# A helical minibinder against a bacterial assembly protein

The site on this bacterial assembly protein posed a problem of coverage. It was a broad surface of mostly β-strands, rich in aliphatic and aromatic side chains, with polar groups scattered among them. A binder had to shield that greasy surface from water while giving any polar group it covered a suitable partner. The starting design was a 75-residue minibinder that laid three helices across it.

Target sequence: MKVDGDVRSTDQIQGQLAVRVEQLKQDALEVNLLQLDGKGTEKQHTLQLKVDGKPVSGQLALAGSFDRQQQRWRGNLNNTRFDTPVGEWRLTRAIALDYLNSQQKISVGPHCWQNPDAEVCVPKTIEASAASGQASVVAEPL

Starting binder sequence: QNSPKPSAKAALVKIMQYLTITLAAFLLNDDIADILMKQAEELAEGGDPEAKELFKIFKSFFKILKKIKKSIKNN

Predicted complex (target, then binder):
């Protein structure tokens, strides 16, 4: 496994990350190639993941911003597709993600997954929090 | 082609919800990710074979992500 990164402490943290994993087996998962590439600043950054493996291959992209004063990360998950034994699933639009560090709360906005035969939608925001080391998933009305 | 079945579709929706938020959690908060994985395992145990298979695949994938995150922190 090769990991390269550079982070500088300035007005805005700038950095890049590149991870490449070849020929990795974990349980029944055989990964021929996994590439994780990240770059940007605290205020604007991106992350791309590509996995070529069996029984799953796929990709995703994340773009986001961290507000240090609010301790809040906001971003979008996009360009997401997984080829799995139970179907090819792709994201039909970006998922809004929100993380509030003070409450250890993650929010996942409404979205749909699509394959050739069906569409599976999450019509409401889902939340998970781990305040005091516990987590719950709650559907929230919009 | 397969027509959606209510029970299979419902189990698949719930598993996809948990896997999606767990993936987000791995980027943001490891404690939440660990808890969500346990909840997803319990859900998959009571689900149909497709939900169990999907969970097993993602569990292995998340183990790989944990190793990558540990390597990043060590560099």
């Amino acid at each position: 496994m090769k990991v390269d990164g550079d982070v500088r402490s300035t007005d805005q943290i700038q950095g890049q990350l590149a991870v490449r994993v070849e020929q990795l087996k974990q349980d029944a998962l055989e990964v021929n190639l996994l590439q994780l590439d990240g770059k940007g600043t605290e205020k604007q950054h991106t992350l791309q993941l590509k996995v070529d493996g069996k029984p799953v291959s796929g990709q995703l992209a994340l773009a986001g911003s961290f507000d240090r004063q609010q301790q809040r990360w906001r971003g979008n998950l996009n360009n997401t597709r997984f080829d799995t034994p139970v179907g090819e699933w792709r994201l039909t639009r970006a998922i809004a993600l929100d993380y509030l560090n003070s409450q250890q709360k993650i929010s996942v906005g409404p979205h749909c997954w699509q394959n050739p035969d069906a569409e599976v939608c999450v019509p409401k925001t889902i939340e998970a929090s781990a305040a005091s080391g516990q987590a719950s998933v709650v559907a929230e009305p919009l | 082609q397969n027509s959606p079945k209510p029970s299979a579709k419902a189990a698949l929706v719930k598993i996809m919800q948990y896997l999606t938020i767990t993936l987000a959690a791995f980027l943001l908060n490891d404690d939440i990710a660990d808890i969500l994985m346990k909840q997803a395992e319990e859900l998959a145990e009571g689900g149909d074979p497709e939900a169990k298979e999907l969970f097993k695949i993602f569990k292995s994938f998340f183990k790989i992500l944990k190793k990558i995150k540990k390597s990043i922190k060590n560099n």

All structures and effects on binding described here were inferred by computation, and none was observed experimentally. Each round made one or two substitutions in the current lead, the best design up to that point, and was compared with it. Target residues are always labelled as such, and all others belong to the binder.

## Helix 3 and the surface beneath it

Round 1 paired L54Y with I68V and ranked level with the starting design, which remained the lead. L54 had rested on target T84 and V86. The tyrosine kept target V86 and reached target W89, adding a hydrogen bond to it. Meanwhile, the shorter valine at 68 held on to target L34 but let go of target V19 and V21. A gain and a loss may have cancelled, or neither may have mattered much.

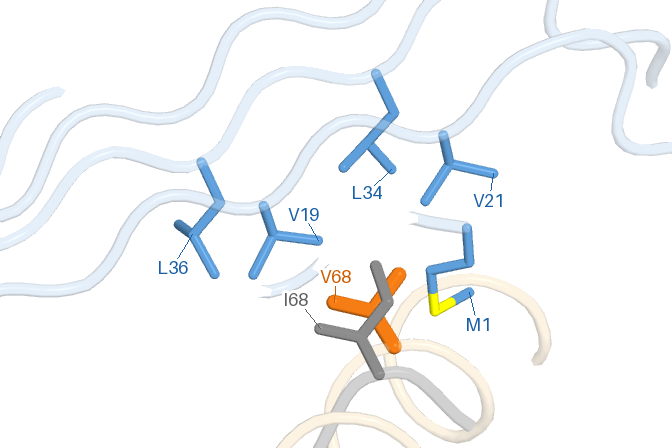
I68V near target V19, V21 and L34, with the old side chain in gray, the new one in orange and target residues in blue. Throughout, dashed lines are the polar contacts of just the one model drawn; the description keeps to bonds found in a majority of the models.

In round 2, E53Q and K67R together left the score essentially unchanged and were not kept. E53 had only grazed target P85 and V86, whereas the glutamine settled against target P85. The arginine preserved the lysine's hydrogen bond to target Q26 and added one to the backbone of target K25. Such bonds compete with water, which may explain why the extra one brought no evident benefit.

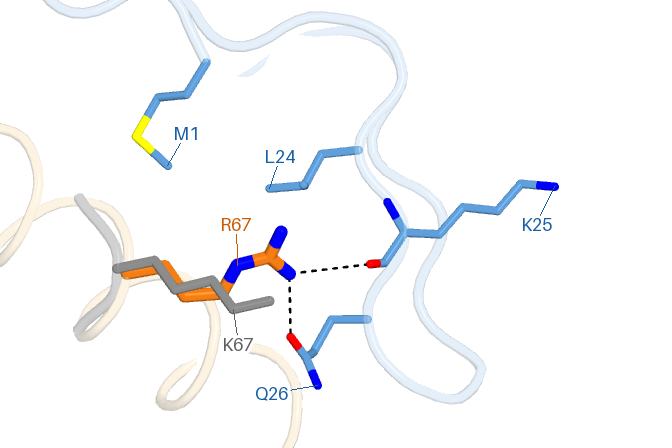
K67R beside target K25 and Q26.

F61L, in round 3, scored neither above nor below the lead, so the phenylalanine stayed. Its ring had touched target L29, L49 and V51, and leucine reached only the first of these. Nearby L65 picked up target L49, perhaps making up for the smaller side chain.

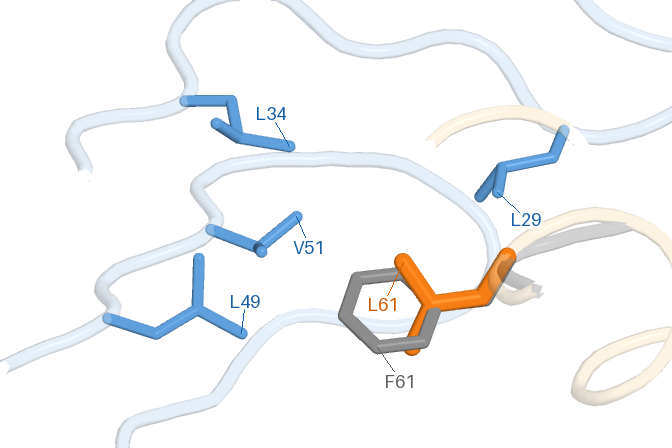
F61L among target L29, L49 and V51.

## Helix 1 near target W89

Round 4 combined L12S and Q17E, a pair expected neither to help nor to hurt, and the lead stood. Serine still touched target W89, as the leucine had. Glutamate kept the glutamine's contact with target V122 and also reached target A139.

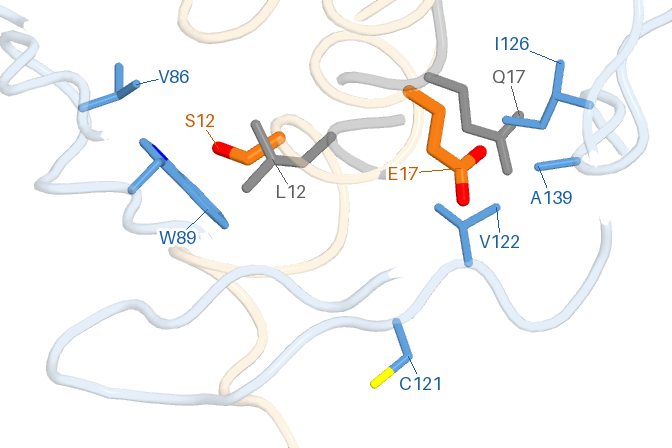
L12S and Q17E with target W89, V122 and A139.

Round 5 tried L12W alone, and this too tied with the lead and was set aside. The tryptophan met target W89 without finding another partner. With both a small polar residue and a large aromatic tolerated, position 12 appeared to place little demand on side-chain size.

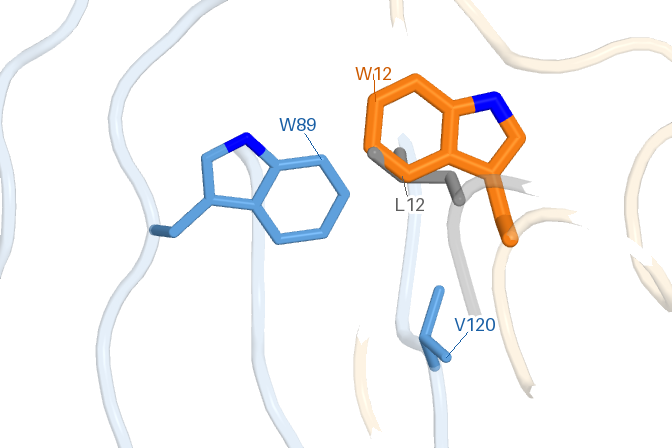
L12W next to target W89 and V120.

## Hydrophobic packing across the three helices

The round 6 design, carrying I32L and I57Y, scored above the start and became the current lead. In helix 2, I32 had lain against target I106, S129 and A130. Leucine, which branches farther from the backbone, kept all three and added target A128. In helix 3, Y57 covered the same loop residues as the isoleucine, target P55, V56 and P85. Leucine may have fitted the strands more closely, and aromatic rings often sit well against proline, but neither substitution was tested alone.

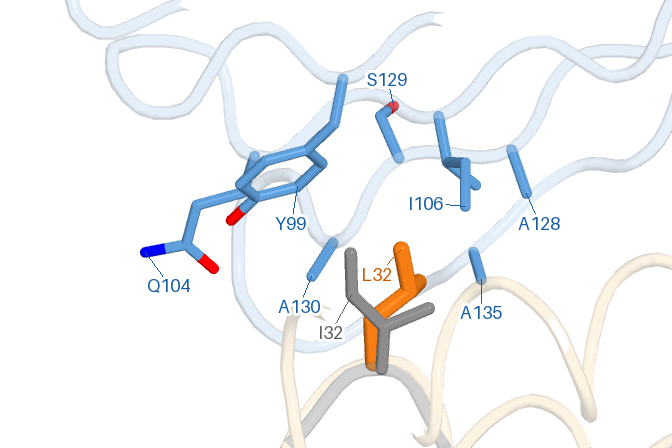
I32L against target I106, A128, S129 and A130.

L54A followed in round 7 and was inferior by the score, so it was dropped. The leucine had been resting on target V86, while alanine made no lasting contact with the target. E53 also lost target V86, and the hydrogen bond from T20 to target W113 disappeared. Since tyrosine had been tolerated here, the likely requirement was enough length to reach the valine.

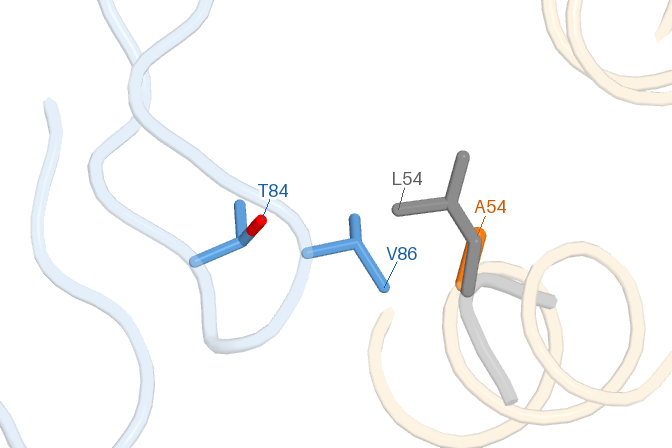
L54A opposite target T84 and V86.

Round 8 made the single substitution L28F, which ranked better and was carried forward. At the end of helix 1, leucine and phenylalanine touched the same residues, target W73, Y99 and I106. A broader, flat ring plausibly filled this aromatic-lined pocket more completely, although the identity of its neighbours alone did not explain the gain. Elsewhere, N2 gained a contact with target D117, while F58 lost target F82 and L36 lost target A135.

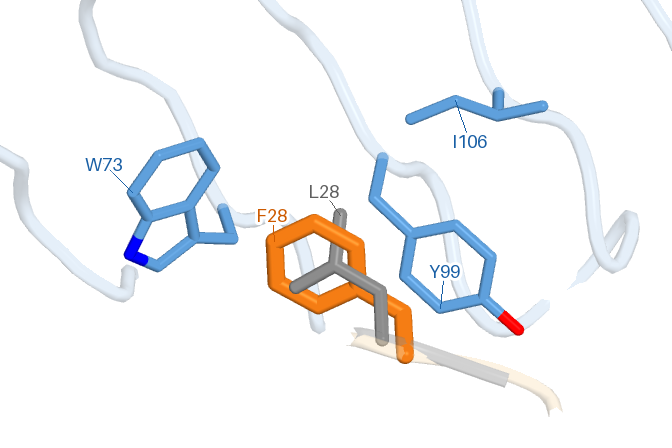
L28F beside target W73, Y99 and I106.

## Polar side chains and their neighbours

K9R made no appreciable difference to the ranking in round 9 and was not adopted. Lysine had just brushed target E119, and arginine was equally loosely placed near target A118 and V120. Neither formed a salt bridge. The contact between N2 and target D117 vanished without penalty, suggesting that it was incidental.

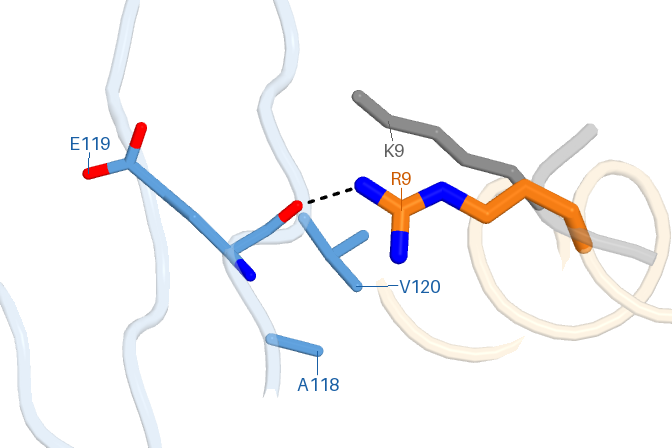
K9R near target A118, E119 and V120.

Round 10 introduced Q17T with N29G and scored below the lead, which was retained. Q17 had lain along target V122 and I126, whereas threonine hydrogen-bonded to target H111 and W113 in a shifted binding pose. In the loop after helix 1, N29 had rested on target Y99 and hydrogen-bonded to it and to target Q104. Glycine lost all of this. Removing a polar anchor and loosening the loop could account for the result, but so could the short, branched threonine.

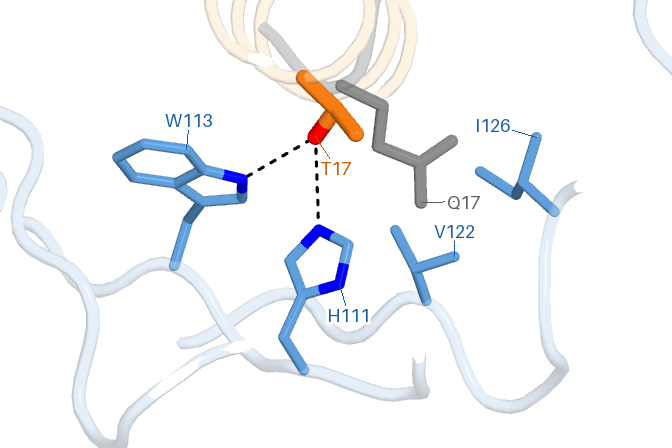
Q17T with target H111, W113, V122 and I126, the old binder laid onto the new pose.

With Q39L in round 11, the score stayed about where it was, and the glutamine was kept. Its amide had reached from helix 2 to hydrogen-bond with the backbone of target A135. Leucine could not make that bond and found no stable contact instead, so the bond appeared dispensable.

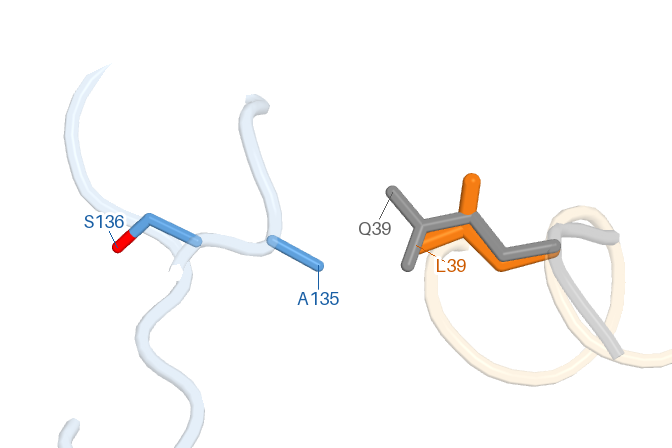
Q39L near target A135 and S136.

Round 12 brought in E50K and L54R, which ranked alongside the lead without replacing it. The lysine gave up the glutamate's contact with target V86. Arginine maintained the leucine's contact with that same valine, presumably through the hydrocarbon part of its side chain, again suggesting that reach mattered at position 54. The bond between T20 and target W113 was lost here too, making it a weak explanation for the result with L54A.

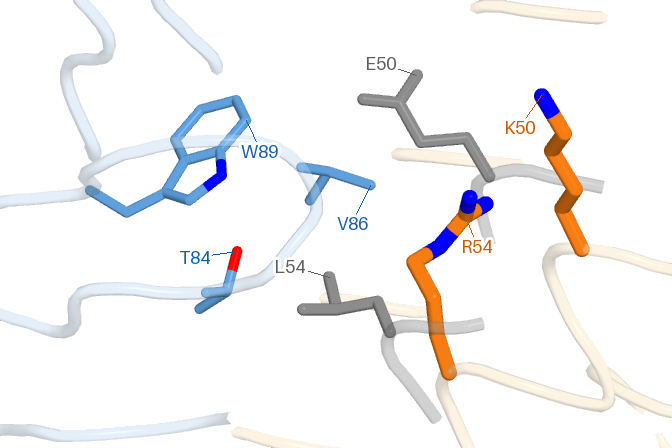
E50K and L54R around target T84, V86 and W89.

## The middle of helix 1 and its flanking contacts

Q17F and I68V, combined in round 13, were expected to hurt binding and were discarded. Phenylalanine retained target V122 but lost the glutamine's contact with target I126. Valine at 68 touched target L34, just as isoleucine did in the lead. Because I68V had been tolerated in round 1, suspicion fell more on the rigid ring at 17, though that earlier test had involved a different partner and background.

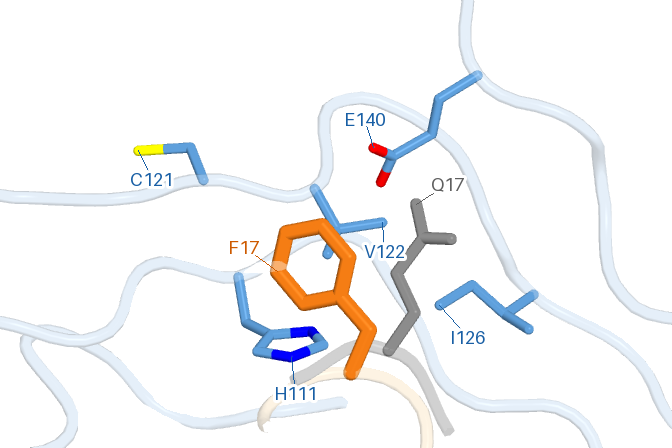
Q17F near target V122 and I126.

Round 14 joined Q17E to L19M, and the result was superior by the score, becoming the current lead. Glutamate, close to glutamine in shape, preserved the contacts with target V122 and I126. L19 had made no persistent contact, but the longer, flexible methionine reached target F82, and its sulfur-containing side chain was well suited to an aromatic face. M16 also gained target W89. The new contact at 19 was an attractive explanation, since Q17E had brought no gain alongside L12S, but methionine was never tested by itself.

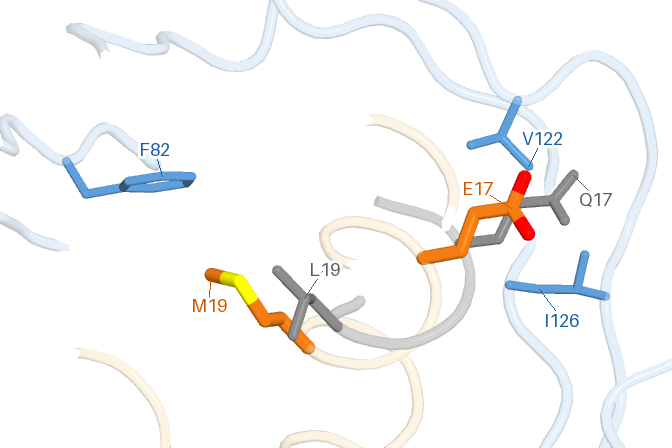
Q17E and L19M with target F82, V122 and I126.

The pairing of F28Y and S60D in round 15 ranked worse, and neither was kept. Tyrosine stayed against target W73 and Y99 but lost target I106, possibly because its hydroxyl was awkward to accommodate. On helix 3, S60 had hydrogen-bonded to target D27 and nestled against it and target L29. Aspartate gave up those interactions and put a negative charge close to target D27. Repulsion was a likely cost, but its share could not be separated from that of the tyrosine.

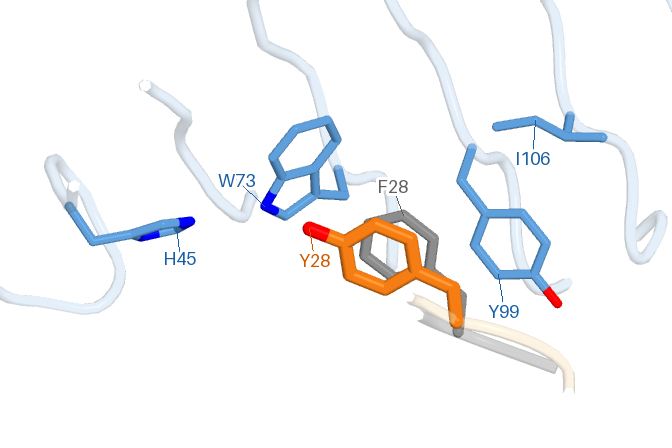
F28Y beside target W73, Y99 and I106.

In round 16, I21L scored on a par with the lead, and isoleucine stayed. Both side chains lay on target V108, I126, E127 and A128, with leucine trading target I106 for target V137. This patch seemed to accept either branching pattern.

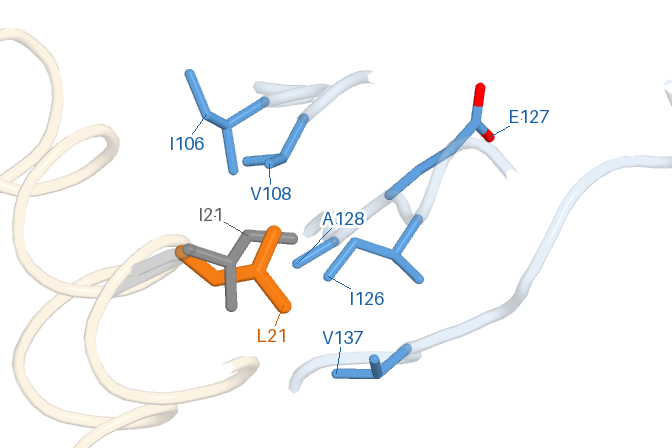
I21L among target I106, V108, I126, A128 and V137.

## The resulting design

The best design overall came from round 14 and carried Q17E, L19M, L28F, I32L and I57Y. It ranked far better than the start, and its interface was predicted with confidence.

Final binder sequence: QNSPKPSAKAALVKIMEYMTITLAAFLFNDDLADILMKQAEELAEGGDPEAKELFKYFKSFFKILKKIKKSIKNN

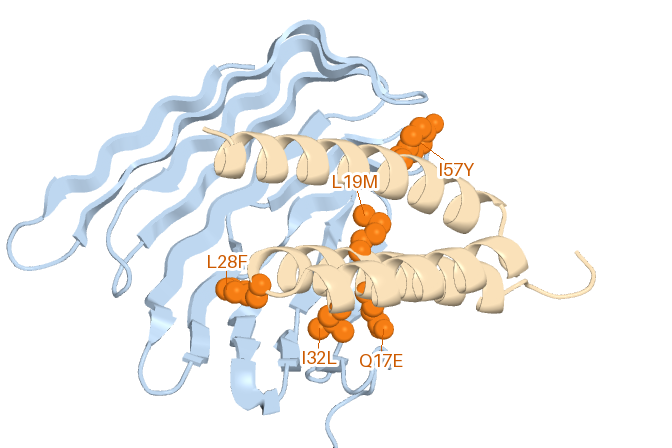
The whole final complex, with the target in pale blue, the binder in pale orange and side chains that differ from the start as orange spheres.

## What the predictions favor at this site

The predictions favored hydrophobic coverage by all three helices. The clearest single gain came from phenylalanine at 28, against target W73, Y99 and I106. Next to it, position 21 suited isoleucine or leucine over target V108 and I126. Leucine at 32 near target A128, tyrosine at 57 over target P55 and P85, and methionine at 19 on target F82 each belonged to a favorable pair, so their individual value remained uncertain. Position 54 needed a side chain long enough to reach target V86.

Among polar residues, the better designs kept glutamine or glutamate at 17 along target V122 and I126, asparagine at 29 bonded to target Y99 and Q104, and serine at 60 beside target D27. The substitutions tried at 9, 12, 39, 50, 53, 61 and 67 made little difference, even where they added or removed a hydrogen bond.

The predictions argued most directly against shortening position 54 to alanine. On the weaker evidence of paired substitutions, they also discouraged threonine or phenylalanine at 17, tyrosine at 28, glycine at 29, and an acidic side chain at 60 facing target D27.